Researcher: The target is the ribosomal silencing factor RsfS from Candidatus Edwardsbacteria: MVSPGQQLAREIAHLTLNKKAFDVTVLDVRGLSTAADFFVIASGATDIQIRAIRRAIEEGLQPKGIKALHIEGEKTASWLLMDYVDVVVHIMQPRVRDYYNLEALWGDAPREEVKD

The starting nanobody, numbered sequentially rather than by an antibody scheme, is: QVQLQESGGGTVQPGGSLKLSCSAAPESFSRLVTVGWFRQAPGQEREFVAGILLPVGYTYYADSVKGRFTISRDNAMNAVYLQMNSVKAEDTAVYYCAAAEKVVEAFLVSGYAYWGQGTQVTVSS

Computed backbone of the complex, before any changes:
Amino acid sequence: MVSPGQQLAREIAHLTLNKKAFDVTVLDVRGLSTAADFFVIASGATDIQIRAIRRAIEEGLQPKGIKALHIEGEKTASWLLMDYVDVVVHIMQPRVRDYYNLEALWGDAPREEVKD
Amino acid sequence: QVQLQESGGGTVQPGGSLKLSCSAAPESFSRLVTVGWFRQAPGQEREFVAGILLPVGYTYYADSVKGRFTISRDNAMNAVYLQMNSVKAEDTAVYYCAAAEKVVEAFLVSGYAYWGQGTQVTVSS
Repeated sequence: MVSPGQQLAREIAHLTLNKKAFDVTVLDVRGLSTAADFFVIASGATDIQIRAIRRAIEEGLQPKGIKALHIEGEKTASWLLMDYVDVVVHIMQPRVRDYYNLEALWGDAPREEVKD
Repeated sequence: QVQLQESGGGTVQPGGSLKLSCSAAPESFSRLVTVGWFRQAPGQEREFVAGILLPVGYTYYADSVKGRFTISRDNAMNAVYLQMNSVKAEDTAVYYCAAAEKVVEAFLVSGYAYWGQGTQVTVSS
């Protein structure tokens, strides 16, 4: 049975695609990180697109009463983070994503690429 | 290669407040990505207190300090702060600043490459 956190991570991943996010990946970090159960990592090319992706996530989850506990990085929107407690979402411009290389830190985590 | 300098430790009464500072030279500070505060009481293992992911400003807290401590940054001063409010006797420890030039798991000591020498905080009535 898929956990509620995994279901949420996959739902968020699909919501990012509504605004043309790319390289969308879900990392299962249970047992590897204490910060979250799942990470959703997605790319947007511009600050405008990243803000649109953020809005798509919020609007898609609002009918279910699911709100982010914290949202960070809105001012510059080169790296935007949304904290849904069990799921942490990273929306990044490609250069920022490559530079920080978040996925390498959890290279052993099961991962799922999410596509339309 | 990065030298972290802690300051602000001292003696405080239960329920009081104290602010710790962790700074580095500007060029060193600009390379930091993850900064954390850890503490160690005598006879205990080093324990995570709070952390910050500098590029985005995201903060993490141990359950024991949530709502009482706040981690923040001041890029102009090349510093990270730990504001300690409503302190308790159990907060007595040596507090260490730790840092990495990459994203690391904030709760894990082994991820941090650089450590300060520590600053003593004593909560006593």

Modeller: Each effect reflects how a modelled interface is rated, so structures and outcomes alike are computed, not measured.

Researcher: What does swapping the binder's Val56 to Leu, in CDR2, do?

Modeller: Predicted affinity is essentially unchanged, so Val stays. Val rests against the target's Glu72, Trp79 and Leu81. Leu keeps the two hydrophobic partners but loses Glu72, so its extra carbon seems to add nothing useful.

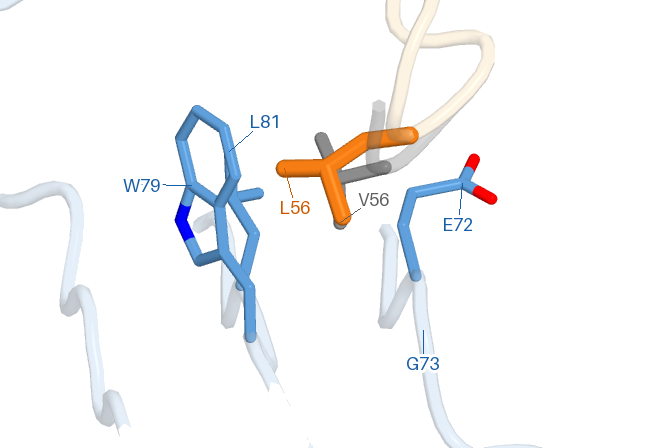
Val56 to Leu, with the old side chain gray, the new one orange, and target residues Glu72, Gly73, Trp79 and Leu81 blue. These views use one predicted model apiece and draw its polar contacts as dashes; the description keeps to bonds found in a majority of the models.

Researcher: And next door, Gly57 to Thr?

Modeller: Predicted binding holds about level, and the swap is not kept. Both residues only graze the target's Glu72, and the binder's Val56 loses its contact there. The added side chain finds no real partner.

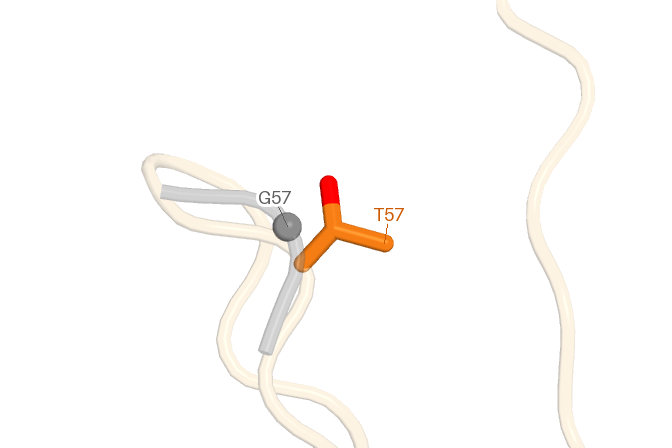
Gly57 to Thr, with no target residue near enough to be drawn.

Researcher: What about Pro55 to Leu with Gly57 to Gln, both in CDR2?

Modeller: The pair is predicted to weaken binding. Pro55 lies against the target's Trp79 and Tyr100, but the variant cannot be placed reliably, so its contacts are unknown. Proline fits well against aromatic rings and stiffens a loop, so losing it may matter, though Gln57 could also contribute.

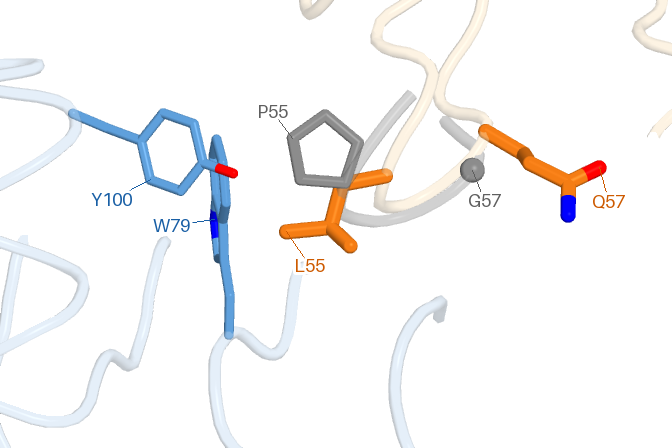
Pro55 to Leu and Gly57 to Gln, with the target's Trp79 and Tyr100.

Researcher: How does Pro55 to His fare alongside Tyr60 to Asn?

Modeller: Predicted affinity falls, and the starting design stands. These CDR2 swaps remove both the proline and a ring that touches the target's Ala35. There is no dependable pose to show what replaces those contacts, and neither swap can be blamed alone.

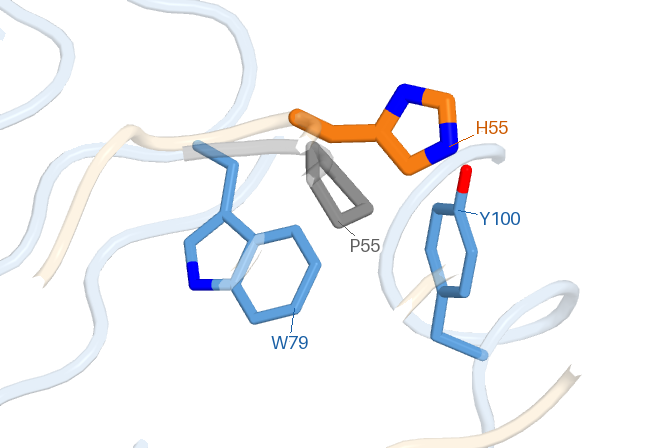
Pro55 to His, beside the target's Trp79 and Tyr100.

Researcher: In CDR3, what happens with Phe107 to Gly?

Modeller: Predicted affinity rises, making this the best design so far. Phe leans on Thr34 in a target loop, whereas Gly makes no lasting contact, so the contacts do not explain the gain. Perhaps the bulky ring suits that small polar residue poorly, or glycine lets CDR3 settle more easily.

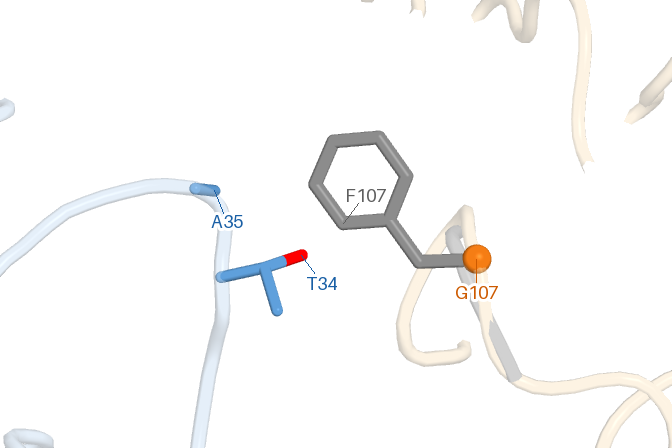
Phe107 to Gly, near the target's Thr34 and Ala35.

Researcher: With Gly107 in place, what does Val56 to Ile do?

Modeller: It is predicted to strengthen binding and is carried forward. Ile retains the target's Glu72, Trp79 and Leu81 and also reaches Gly73. Like Val, and unlike Leu, it branches right next to the backbone, which probably preserves the original fit while the extra carbon covers more surface.

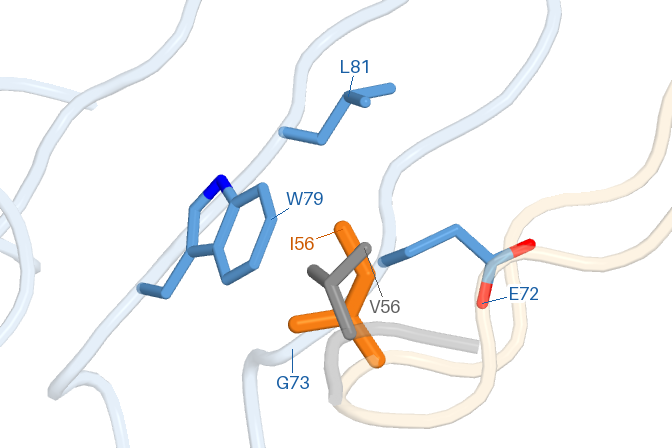
Val56 to Ile, among the target's Glu72, Gly73, Trp79 and Leu81.

Researcher: What about Ile56 to Gln together with Tyr58 to Phe?

Modeller: Predicted affinity falls sharply, so neither is kept. In CDR2, Tyr58 lies against the target's Glu72, Leu81 and Asp83 and hydrogen-bonds to Asp83. Phe lacks the hydroxyl for that bond, while Gln brings a polar amide to a position facing hydrophobic side chains. Either could hurt, but the variant's placement is too uncertain to tell.

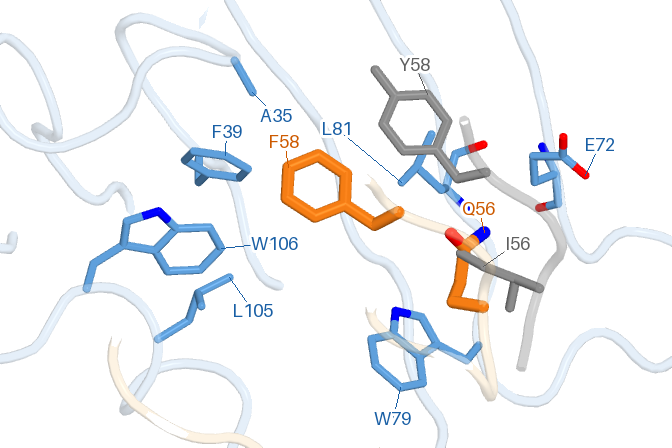
Ile56 to Gln and Tyr58 to Phe, with target residues including Glu72, Trp79 and Leu81.

Researcher: And Glu105 to Asp with Ala106 to Pro, in CDR3?

Modeller: Predicted affinity rises, and both join the best design so far. Asp keeps Glu's hydrogen bonds to the target's Ser33 and Thr34, including the one to Thr34's backbone, and adds packing against Thr34 and Trp106. Pro meets the target's Ala35, where Ala had no stable partner.

The binder's Gly107 also gains a backbone hydrogen bond to the target's Thr34, and its Leu108 settles against the same residue. A shorter acid and a stiffer backbone may draw the two loops together, though the swaps' shares cannot be separated.

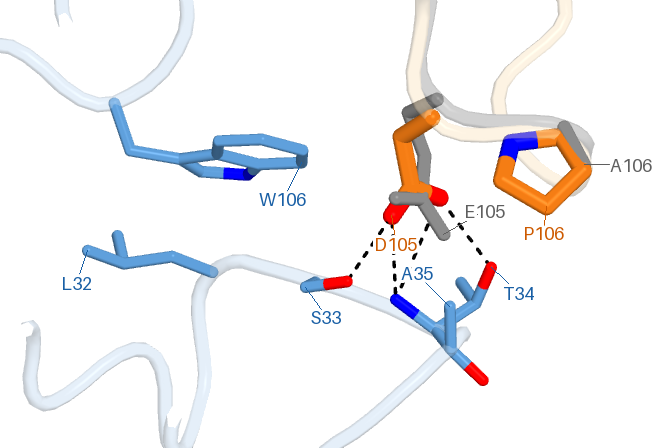
Glu105 to Asp and Ala106 to Pro, with the target's Leu32, Ser33, Thr34, Ala35 and Trp106.

Researcher: What comes of swapping the binder's own Thr34 to Ala, in CDR1, plus Ile56 to Leu?

Modeller: This variant is predicted to weaken binding and is set aside. Binder position 34 has no consistent target contact either way. Leu56 loses the target's Glu72 and Gly73, and the binder's Leu108 leaves the target's Thr34. Leu also missed Glu72 earlier, which makes it the likelier cause.

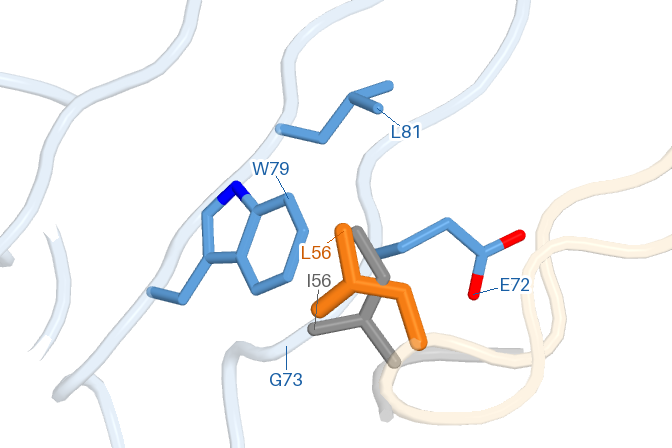
Ile56 to Leu, with the target's Glu72, Gly73, Trp79 and Leu81.

Researcher: How about Ile56 to Trp with Val103 to Ile, in CDR3?

Modeller: Predicted affinity falls a long way. In the best design so far, Val103 touches the target's Tyr100 and Leu102, while Ile56 fits against the strands bearing Trp79 and Leu81. Trp may be too large for that spot, but with no trustworthy pose and a second swap present, that remains a guess.

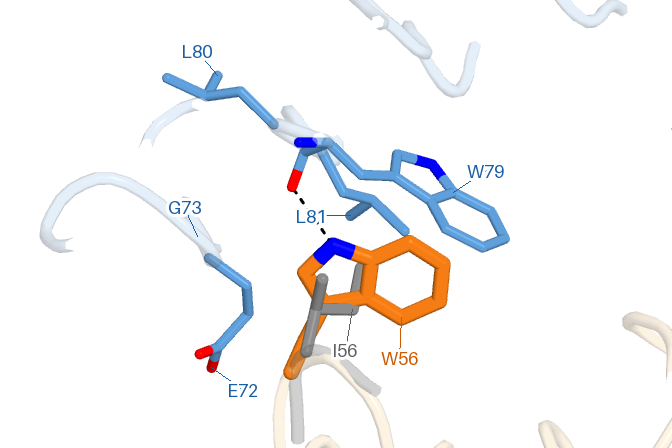
Ile56 to Trp, with the target's Glu72, Gly73, Trp79, Leu80 and Leu81.

Researcher: What do Tyr60 to Asn and Gly107 to Ala do together?

Modeller: They are predicted to weaken binding, so both are dropped. Asn60 gives up the target's Ala35, and Ala107 only brushes the target's Thr34, where Gly made a backbone hydrogen bond. The binder's Asp105 loses its bond to Ser33 and its packing on Thr34, and Pro106 parts from Ala35. The hold on this whole target loop appears to loosen, through either swap or both.

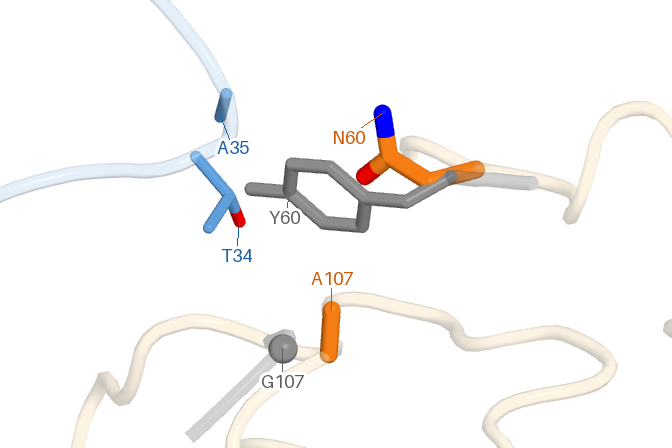
Tyr60 to Asn and Gly107 to Ala, by the target's Thr34 and Ala35.

Researcher: And the binder's Thr34 to Ala, this time with Val103 to Tyr?

Modeller: Predicted affinity rises, and this becomes the best design so far. Tyr103 keeps the target's Leu102 and trades Tyr100 for Leu105, plausibly because a broad ring covers these helical leucines well. Ala34 still has no settled contact. That points toward Tyr103, although an indirect contribution from Ala34 cannot be excluded.

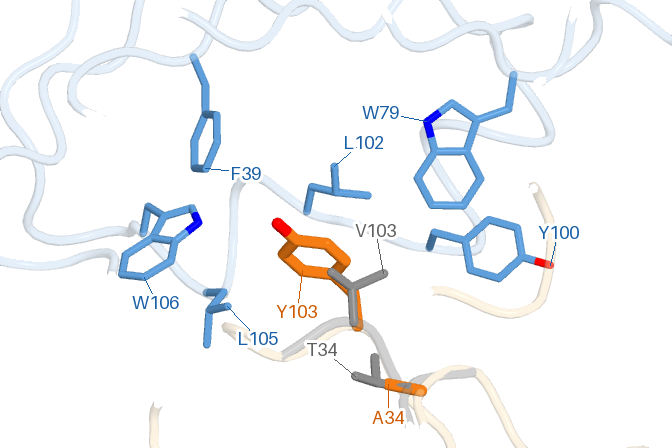
Val103 to Tyr and Thr34 to Ala, with target residues including Tyr100, Leu102, Leu105 and Trp106.

Researcher: What about Tyr58 to Arg with Gly107 to Ser?

Modeller: The pair is predicted to weaken binding greatly. Arg forms a salt bridge with the target's Asp83 but abandons Leu81, and Ser hydrogen-bonds to the target's Thr34 in place of Gly's backbone bond. Meanwhile the binder's Tyr60 loses Ala35, and Asp105 loses its packing on Ser33 and its bond to Thr34's backbone. The new polar links apparently cannot repay the lost fit.

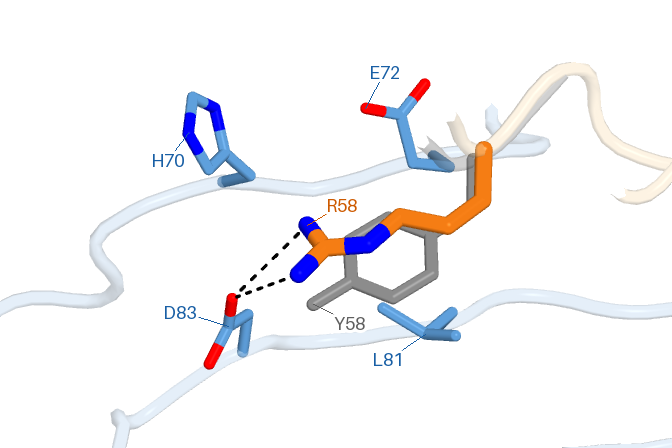
Tyr58 to Arg, with the target's His70, Glu72, Leu81 and Asp83.

Researcher: What does Leu53 to Pro, in CDR2, do alone?

Modeller: Predicted affinity falls steeply. Leu sits against the target's Trp79, a contact Pro fails to hold, and the binder's Ile56 loses Gly73. Tyr58 picks up the target's His70, and Tyr103 its Trp79 and Trp106, but these gains may simply reflect an interface shifted by proline distorting the backbone.

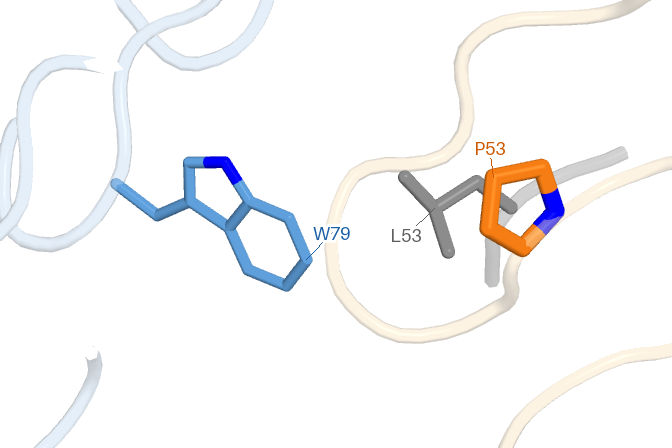
Leu53 to Pro, beside the target's Trp79.

Researcher: And Leu53 to Ile?

Modeller: That is predicted to weaken binding, though less than Pro, so Leu stays. Ile hardly reaches the target's Trp79, and the binder's Ile56 again loses Gly73. The early branching that suits position 56 seems a poorer shape here.

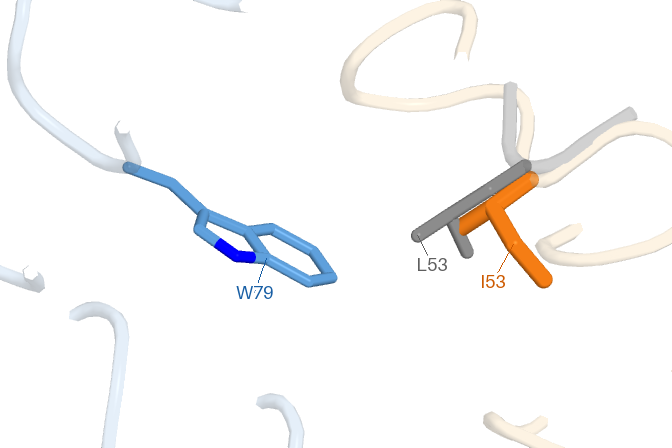
Leu53 to Ile, beside the target's Trp79.

Researcher: How does Tyr58 to Glu fare?

Modeller: Predicted affinity falls, and Tyr is retained. Glu still touches the target's Glu72 and Leu81 and gains packing and a hydrogen bond with His70. However, it loses the bond to Asp83 and puts a negative charge near both Glu72 and Asp83, so repulsion probably outweighs the gain.

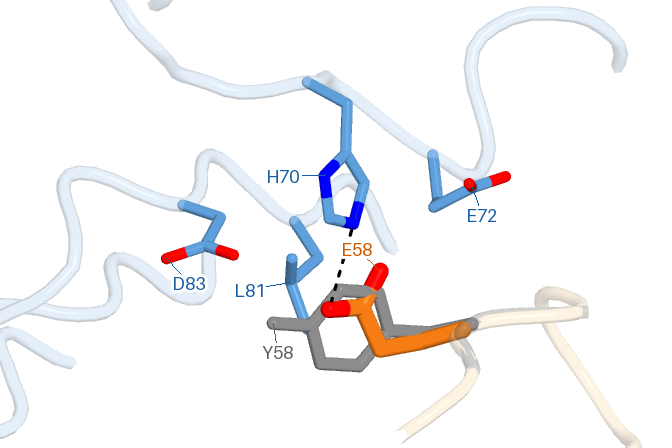
Tyr58 to Glu, with the target's His70, Glu72, Leu81 and Asp83.

Researcher: Which design is best overall?

Modeller: The one combining Thr34 to Ala, Val56 to Ile, Val103 to Tyr, Glu105 to Asp, Ala106 to Pro and Phe107 to Gly. Its interface is confidently modelled, and its predicted affinity is far above the start's. Its sequence is: QVQLQESGGGTVQPGGSLKLSCSAAPESFSRLVAVGWFRQAPGQEREFVAGILLPIGYTYYADSVKGRFTISRDNAMNAVYLQMNSVKAEDTAVYYCAAAEKYVDPGLVSGYAYWGQGTQVTVSS

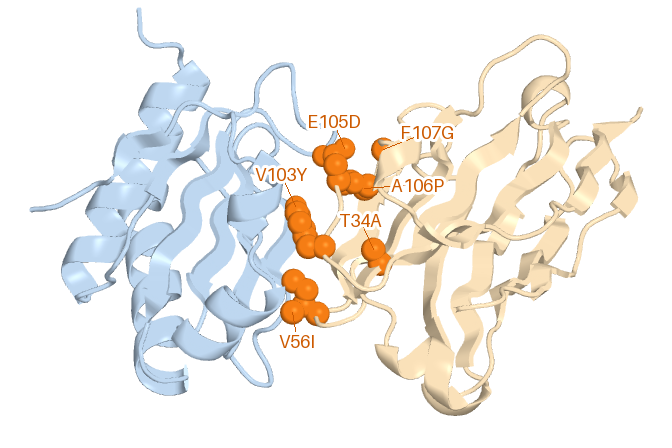
The whole final complex, with the target pale blue, the binder pale orange and the side chains that differ from the start as orange spheres.

Researcher: So what does this target want from a binder?

Modeller: The predictions favor a closely fitted, largely hydrophobic CDR2 over the target's strands. That means Leu53 and Pro55 against Trp79, Ile56 spanning Glu72, Gly73, Trp79 and Leu81, and a neutral Tyr58 that both covers Leu81 and bonds to Asp83. On the target's helical surface, the binder's Val33 and Pro55 meet Tyr100, while an aromatic Tyr103 covers Leu102 and Leu105.

At the target's loop from Ser33 to Ala35, they favor a short hydrogen-bonding Asp105, a rigid Pro106 and a minimal Gly107, supported by the binder's Tyr60 and Leu108. The evidence for positions 103, 105 and 106 comes only from paired swaps.

The predictions argue against Pro or Ile at binder position 53, Glu at 58 and Phe at 107. Less certainly, because the swaps come in pairs, they also disfavor Gln or Trp at 56, Phe or Arg at 58, and replacing Pro55, Tyr60 or Gly107.